# Side-chain swaps in a minibinder against YlbF

The surface covered by the binder was a helical face of the cell fate regulator YlbF from Proteinivoraceae, where aromatic and aliphatic side chains lay among glutamines and charged residues. Structures and outcomes were all computed, with each effect on binding judged from a modelled interface and none measured.

Target sequence: MIKEKAIELAKLIKESDEFKAVKSSEARLKLDPQAQDLIKEFQVLQYNILEKQYQGQQPDAEDIKKIQLLESQVGLNLTIKAVMEAQQNFEKLMTDVNETIAEELSK

Starting 83-residue binder: SPRLREAFRRYREARDPEQRGMVWLMILAGFGLFPSQRLQRRAVEAARADDLDELRRIADEIAVRYPSVAESPEFQEVRRELQ

Each round applied swaps to the incumbent, the best binder so far, and compared the variant with it.

## Round 1: Leu25Phe

Leu25Phe was a probable large impairment. Leu25, in binder helix 2, had rested against target Leu50, and the variant could not be placed reliably. Phenylalanine kept the hydrophobic character, but its rigid ring may have been too bulky for the site.

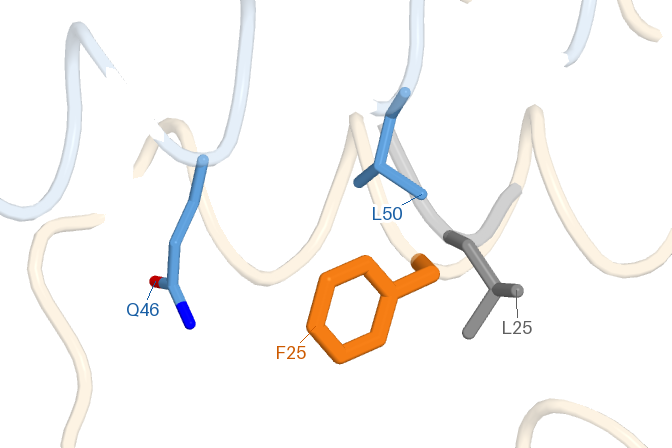
Leu25Phe near target Gln46 and Leu50, with the old side chain gray, the new one orange and target residues blue. Only one of the repeated predictions is pictured each time, with dashes for its possible hydrogen bonds; some don't hold up in repeat predictions, and the text doesn't count them.

## Round 2: Met26Glu

Swapping in Met26Glu gave a weaker predicted binder, with no dependable pose. Met26, in helix 2, had nestled among target Tyr47, Leu50 and Glu51. A carboxylate there would face nonpolar surface and a like charge, which probably explained the loss.

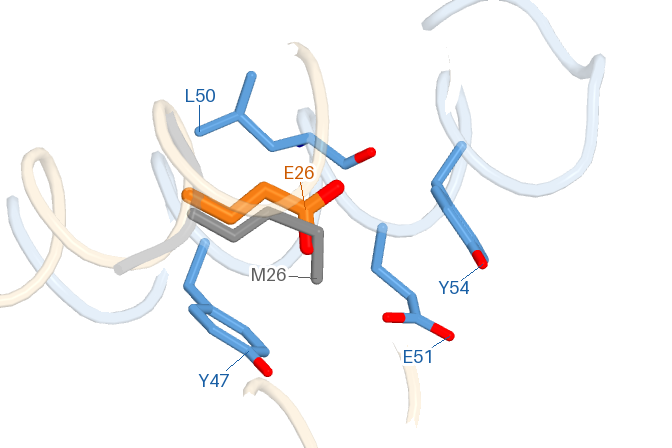
Met26Glu laid onto the earlier pose, with target Tyr47, Leu50, Glu51 and Tyr54.

## Round 3: Arg10Glu/Tyr66Phe

Arg10Glu/Tyr66Phe was predicted to reduce binding. Arg10, in helix 1, had formed a salt bridge with target Glu51 and lain against target Tyr54. The binder's loop residue Tyr66 had contacted target Gln87 and hydrogen-bonded to target Glu91. Either the charge reversal or the missing hydroxyl could have contributed, and the variant's placement was uncertain.

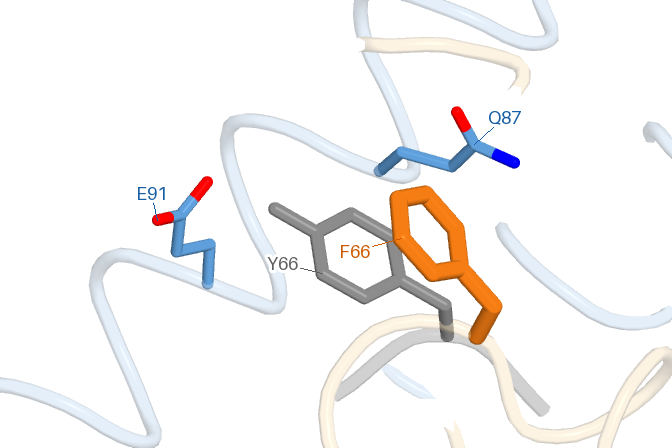
Tyr66Phe with target Gln87 and Glu91.

## Round 4: Arg10Ala/Gln19Phe/Val23Met

The computed effect of Arg10Ala/Gln19Phe/Val23Met was a severe impairment. All three original side chains, from helices 1 and 2, had gathered around target Tyr54. Alanine could not keep the salt bridge to target Glu51, and the larger residues may have crowded the tyrosine, but no credible pose emerged to distinguish these explanations.

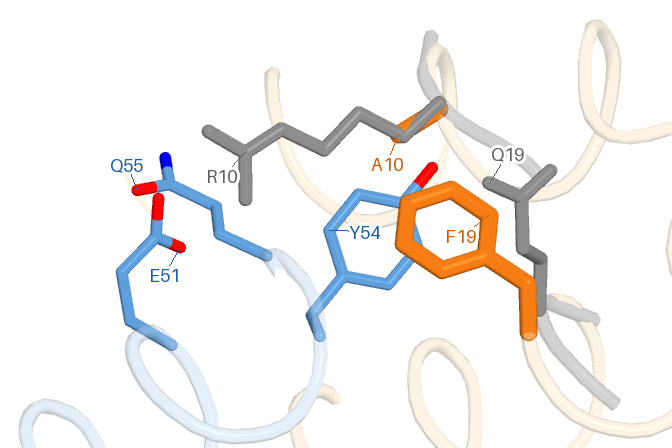
Gln19Phe and Arg10Ala laid onto the earlier pose, with target Glu51, Tyr54 and Gln55.

## Round 5: Arg3His/Glu71Val

With Arg3His/Glu71Val, the binder ended up weaker in the prediction, and its position was unresolved. Arg3, in helix 1, had leaned on target Tyr47, while Glu71, in helix 5, had paired with target Lys23. Histidine offered less reach and valine no charge, so either swap could have been costly.

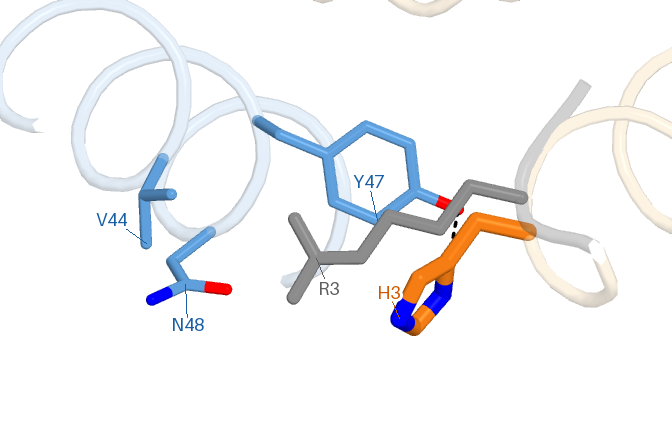
Arg3His with target Val44, Tyr47 and Asn48.

## Round 6: Ala7Arg/Phe31Met/Glu71Asp

For Ala7Arg/Phe31Met/Glu71Asp, the prediction was sharply reduced binding, without a trustworthy pose. Ala7, in helix 1, had made no persistent contact, and Phe31, in helix 2, had only grazed target Gln43. Aspartate kept the charge of Glu71 but may have fallen short of target Lys23. These contacts did not readily explain so large a loss.

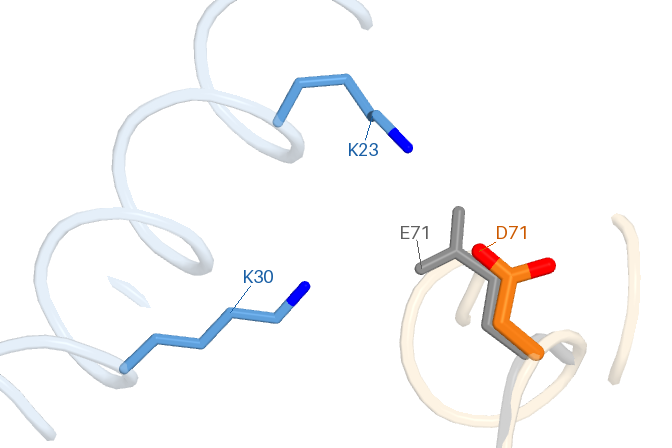
Glu71Asp laid onto the earlier pose, with target Lys23 and Lys30.

## Round 7: Gly30Glu/Leu33Asp

Gly30Glu/Leu33Asp was a probable major setback, and the complex could not be modelled with confidence. Gly30, late in helix 2, had just brushed target Gln43, and Leu33, in the following loop, had no consistent partner. The added carboxylates may have been hard to accommodate or may have disturbed the turn.

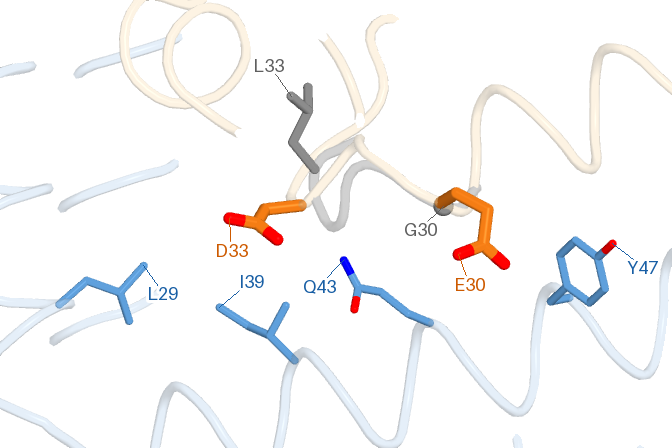
Leu33Asp and Gly30Glu laid onto the earlier pose, with target Leu29, Ile39, Gln43 and Tyr47.

## Round 8: Val23Leu/Leu25Glu/Ser68Gly

Swapping in Val23Leu/Leu25Glu/Ser68Gly produced a stronger predicted binder, which became the incumbent. In helix 2, Leu23 kept the contact with target Tyr54, and Glu25 still lay against target Leu50, presumably through its methylene groups. In helix 5, Gly68 gave up the serine's hydrogen bonds to target Glu26 and only skimmed that residue.

Elsewhere, binder Arg10 lost contact with target Tyr54, and binder Phe34 with target Met84. The longer leucine may have covered the tyrosine better, but the contacts did not explain the gain, and no single swap could be credited.

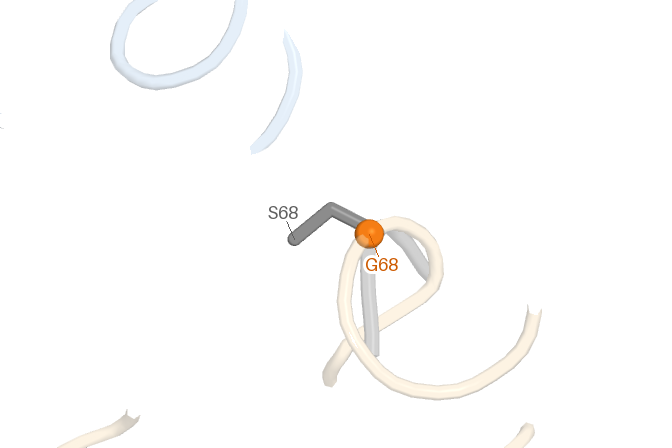
Ser68Gly, with the old binder laid onto the new pose and no target residue close enough to draw.

## Round 9: Gln19Leu/Met22Val/Pro67Lys

Gln19Leu/Met22Val/Pro67Lys was predicted to reduce binding greatly and gave no reliable pose. In helix 2, Gln19 had met target Tyr54, and Met22 had spanned target Gln53 and Tyr54, a reach that valine probably lacked. Pro67 had only light contact with target Glu26, although its ring may have shaped the start of helix 5.

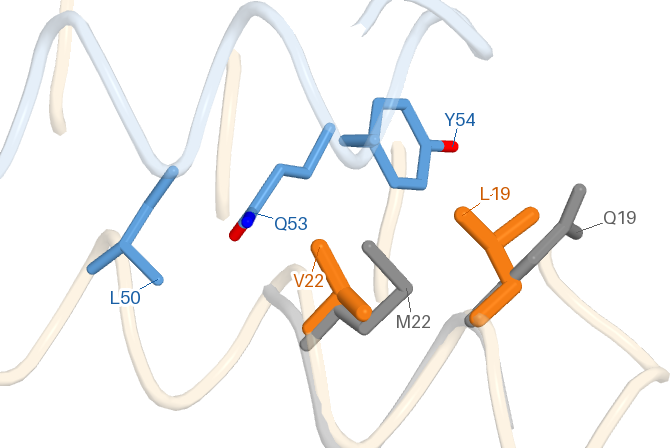
Met22Val and Gln19Leu laid onto the earlier pose, with target Leu50, Gln53 and Tyr54.

## Round 10: Glu25Asp

Glu25Asp was a probable large impairment, leaving the binder's placement in doubt. The charge was unchanged, but aspartate had one less methylene to offer target Leu50 and is less favorable in helices. Together with the phenylalanine result, this suggested that length and shape mattered more than charge at this position.

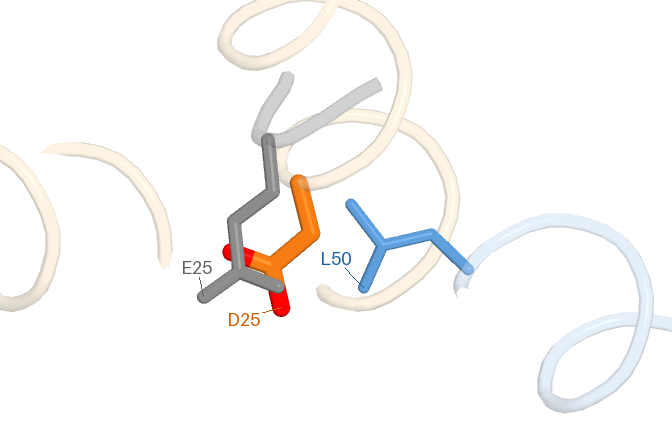
Glu25Asp with target Leu50.

## Round 11: Phe34Ile/Glu71Gly

With Phe34Ile/Glu71Gly, the binder came out weaker in the model. Neither phenylalanine nor isoleucine at loop position 34 held a lasting contact, and glycine removed the faint contact between Glu71 and target Lys30. The interface changes explained little, though glycine may have loosened helix 5.

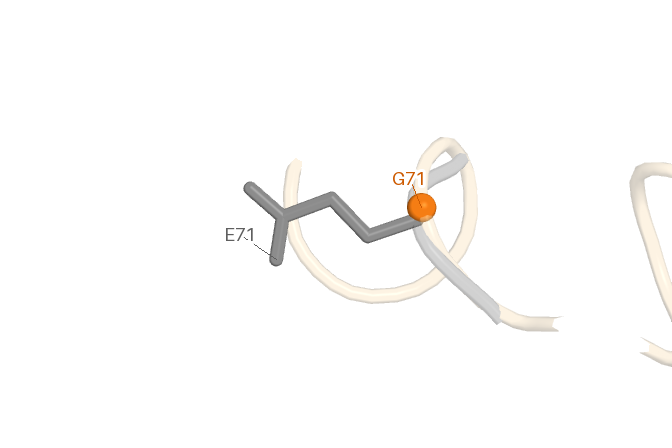
Glu71Gly, with the old binder laid onto the new pose and no target residue near enough to draw.

## Round 12: Met22Gln/Met26Leu/Tyr66Phe

The prediction for Met22Gln/Met26Leu/Tyr66Phe was much reduced binding, with no settled pose. The methionines had together covered target Tyr47, Leu50, Glu51, Gln53 and Tyr54, while binder Tyr66 had rested against target Gln87. Polar glutamine and branched leucine may have fitted less well than flexible methionine, although the lost hydroxyl could also have mattered.

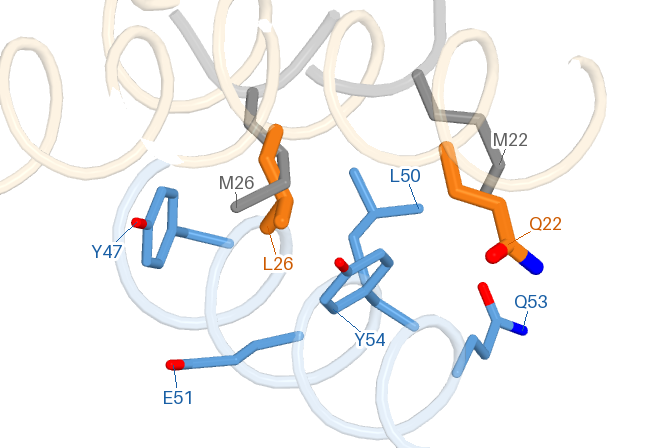
Met26Leu and Met22Gln with target Tyr47, Leu50, Glu51, Gln53 and Tyr54.

## Round 13: Ser36Lys/Val64Arg/Gly68Arg

Ser36Lys/Val64Arg/Gly68Arg was computed to be a severe impairment. Loop residue Ser36 had lightly touched target Glu91, Gly68 had skimmed target Glu26, and Val64, in helix 4, had no regular partner. Positive charges might have suited those glutamates, but no convincing pose formed, possibly because the long side chains lacked room.

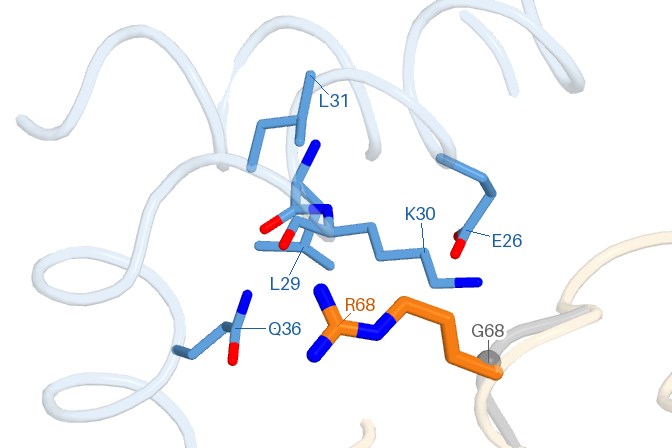
Gly68Arg laid onto the earlier pose, with target Glu26, Leu29, Lys30, Leu31 and Gln36.

## Round 14: Leu33Pro/Ile58Val

Swapping in Leu33Pro/Ile58Val gave a stronger predicted binder and a new incumbent. Loop position 33 exchanged a glancing contact with target Ile39 for one with target Met84, while position 58, in helix 4, remained without a stable partner. Binder Arg65 gained a hydrogen bond to the backbone of target Glu91, and binder Arg3 lost one to target Asn48. Proline may have stiffened the loop usefully, but its effect was not isolated.

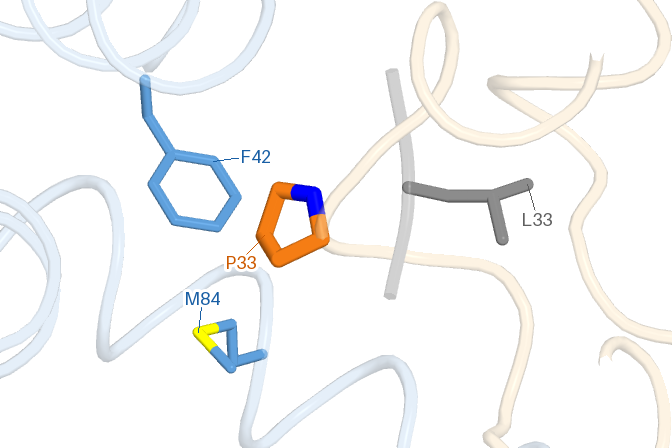
Leu33Pro, with the old binder laid onto the new pose, near target Phe42 and Met84.

## Round 15: Arg3Tyr

Arg3Tyr was predicted to reduce binding. Arginine had contacted target Val44 and Tyr47, whereas tyrosine kept only Tyr47, and the backbone hydrogen bond from binder Gly32 to target Gln43 disappeared. Consistent with the earlier histidine variant, a long, flexible side chain seemed to suit this position better than a ring.

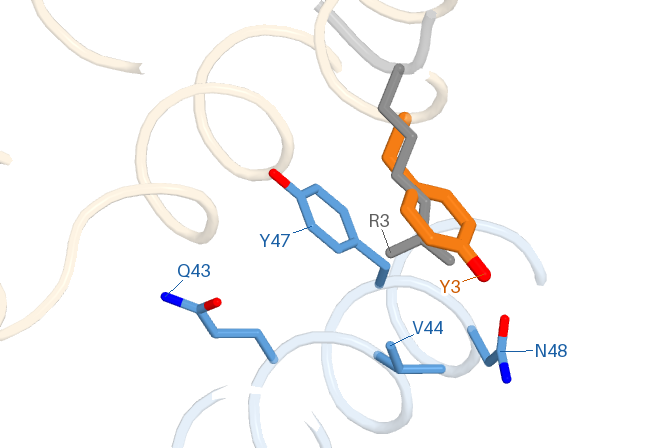
Arg3Tyr with target Gln43, Val44, Tyr47 and Asn48.

## Round 16: Phe31Asn

Phe31Asn was a probable impairment. Both side chains made only marginal contact with target Gln43, and binder Ser36 even gained a hydrogen bond to target Glu91. The contacts therefore did not explain the result; the phenylalanine may have supported the binder's own fold at the end of helix 2.

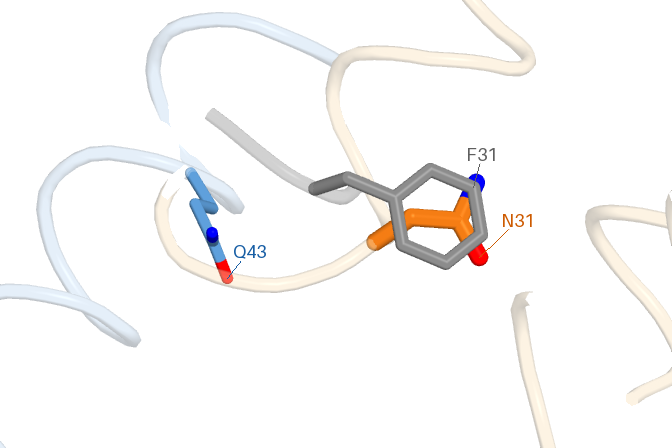
Phe31Asn with target Gln43.

## Round 17: Arg65Leu

With Arg65Leu, the binder ended up stronger in the prediction and replaced the incumbent. Arg65, in helix 4, had formed a salt bridge with target Glu91, hydrogen-bonded to target Gln87, Glu91 and Thr95, and lain against Glu91 and Met94. Leucine gave up the polar bonds and settled against target Phe90, Glu91 and Met94. Covering this largely nonpolar patch was apparently worth more than the polar network.

Binder Pro33 also gained contact with target Ile39, binder Pro67 left target Phe90, and a like-charge approach between binder Glu71 and target Glu26 was relieved.

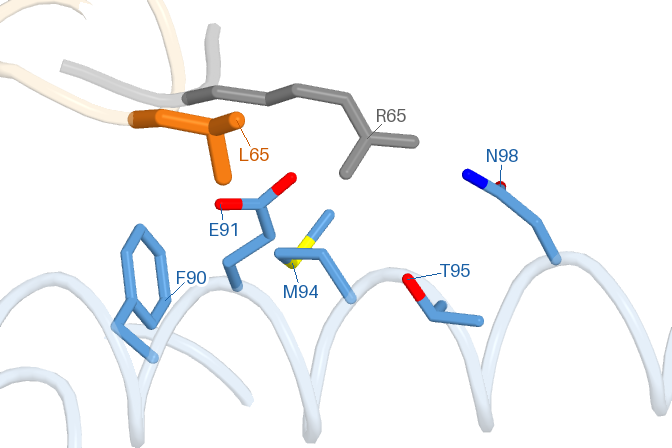
Arg65Leu with target Phe90, Glu91, Met94, Thr95 and Asn98.

## Round 18: Arg10Val/Glu25Arg

Arg10Val/Glu25Arg was predicted to reduce binding greatly, and the pose shifted. Val10 contacted target Leu50 and Tyr54 but lost the salt bridge to target Glu51, while Arg25 no longer held Leu50. Binder Met22 and Met26 left target Tyr54, and binder Gly32 lost its bond to target Gln43. New contacts from binder Pro33 to target Ile80 and Met84, and from binder Ser36 to target Glu91, evidently did not compensate. Either swap could have driven the shift.

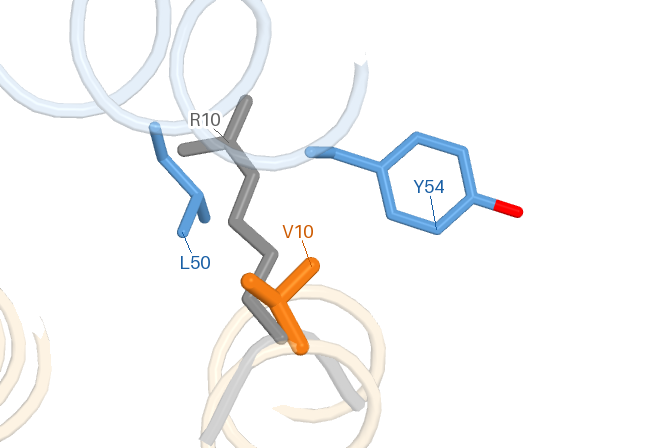
Arg10Val, with the old binder laid onto the new pose, near target Leu50 and Tyr54.

## Best design and the target's preferences

The best design came from round 17 and carried Val23Leu/Leu25Glu/Leu33Pro/Ile58Val/Arg65Leu/Ser68Gly. It had a confidently modelled interface and was predicted to bind far better than the starting binder.

Final sequence: SPRLREAFRRYREARDPEQRGMLWEMILAGFGPFPSQRLQRRAVEAARADDLDELRRVADEIAVLYPGVAESPEFQEVRRELQ

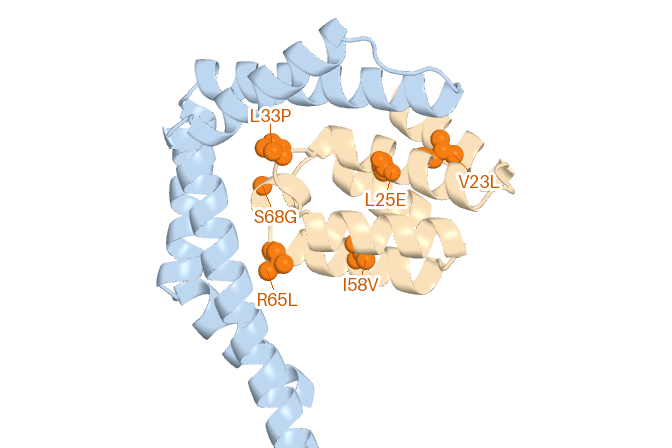
The whole final complex, with the target pale blue, the binder pale orange and side chains that differ from the start as orange spheres.

The predictions favored close coverage of target Tyr47, Leu50 and Tyr54 by binder helix 2, with methionines at 22 and 26, glutamine at 19, leucine at 23 and a mid-length side chain such as glutamate at 25. From helix 1, they favored Arg3 against target Tyr47 and Arg10 paired with target Glu51, though Arg10 was never replaced alone.

At target Phe90 and Met94, the predictions preferred leucine to arginine at binder position 65. The best design also placed Pro33 and Phe34 against target Ile39, with Phe34 extending to target Val83 and Met84. Its glycines at 30, 32 and 68 made backbone hydrogen bonds to target Gln43 or Glu26, and its Glu71 paired with target Lys23 and Lys30. Support for these latter features came only from combined swaps or the modelled structure.

Single swaps argued against phenylalanine or aspartate at binder position 25, glutamate at 26, tyrosine at 3 and asparagine at 31. More tentatively, the predictions disfavored removing the positive charge at 10 or putting long, charged side chains in place of the glycines at 30 and 68.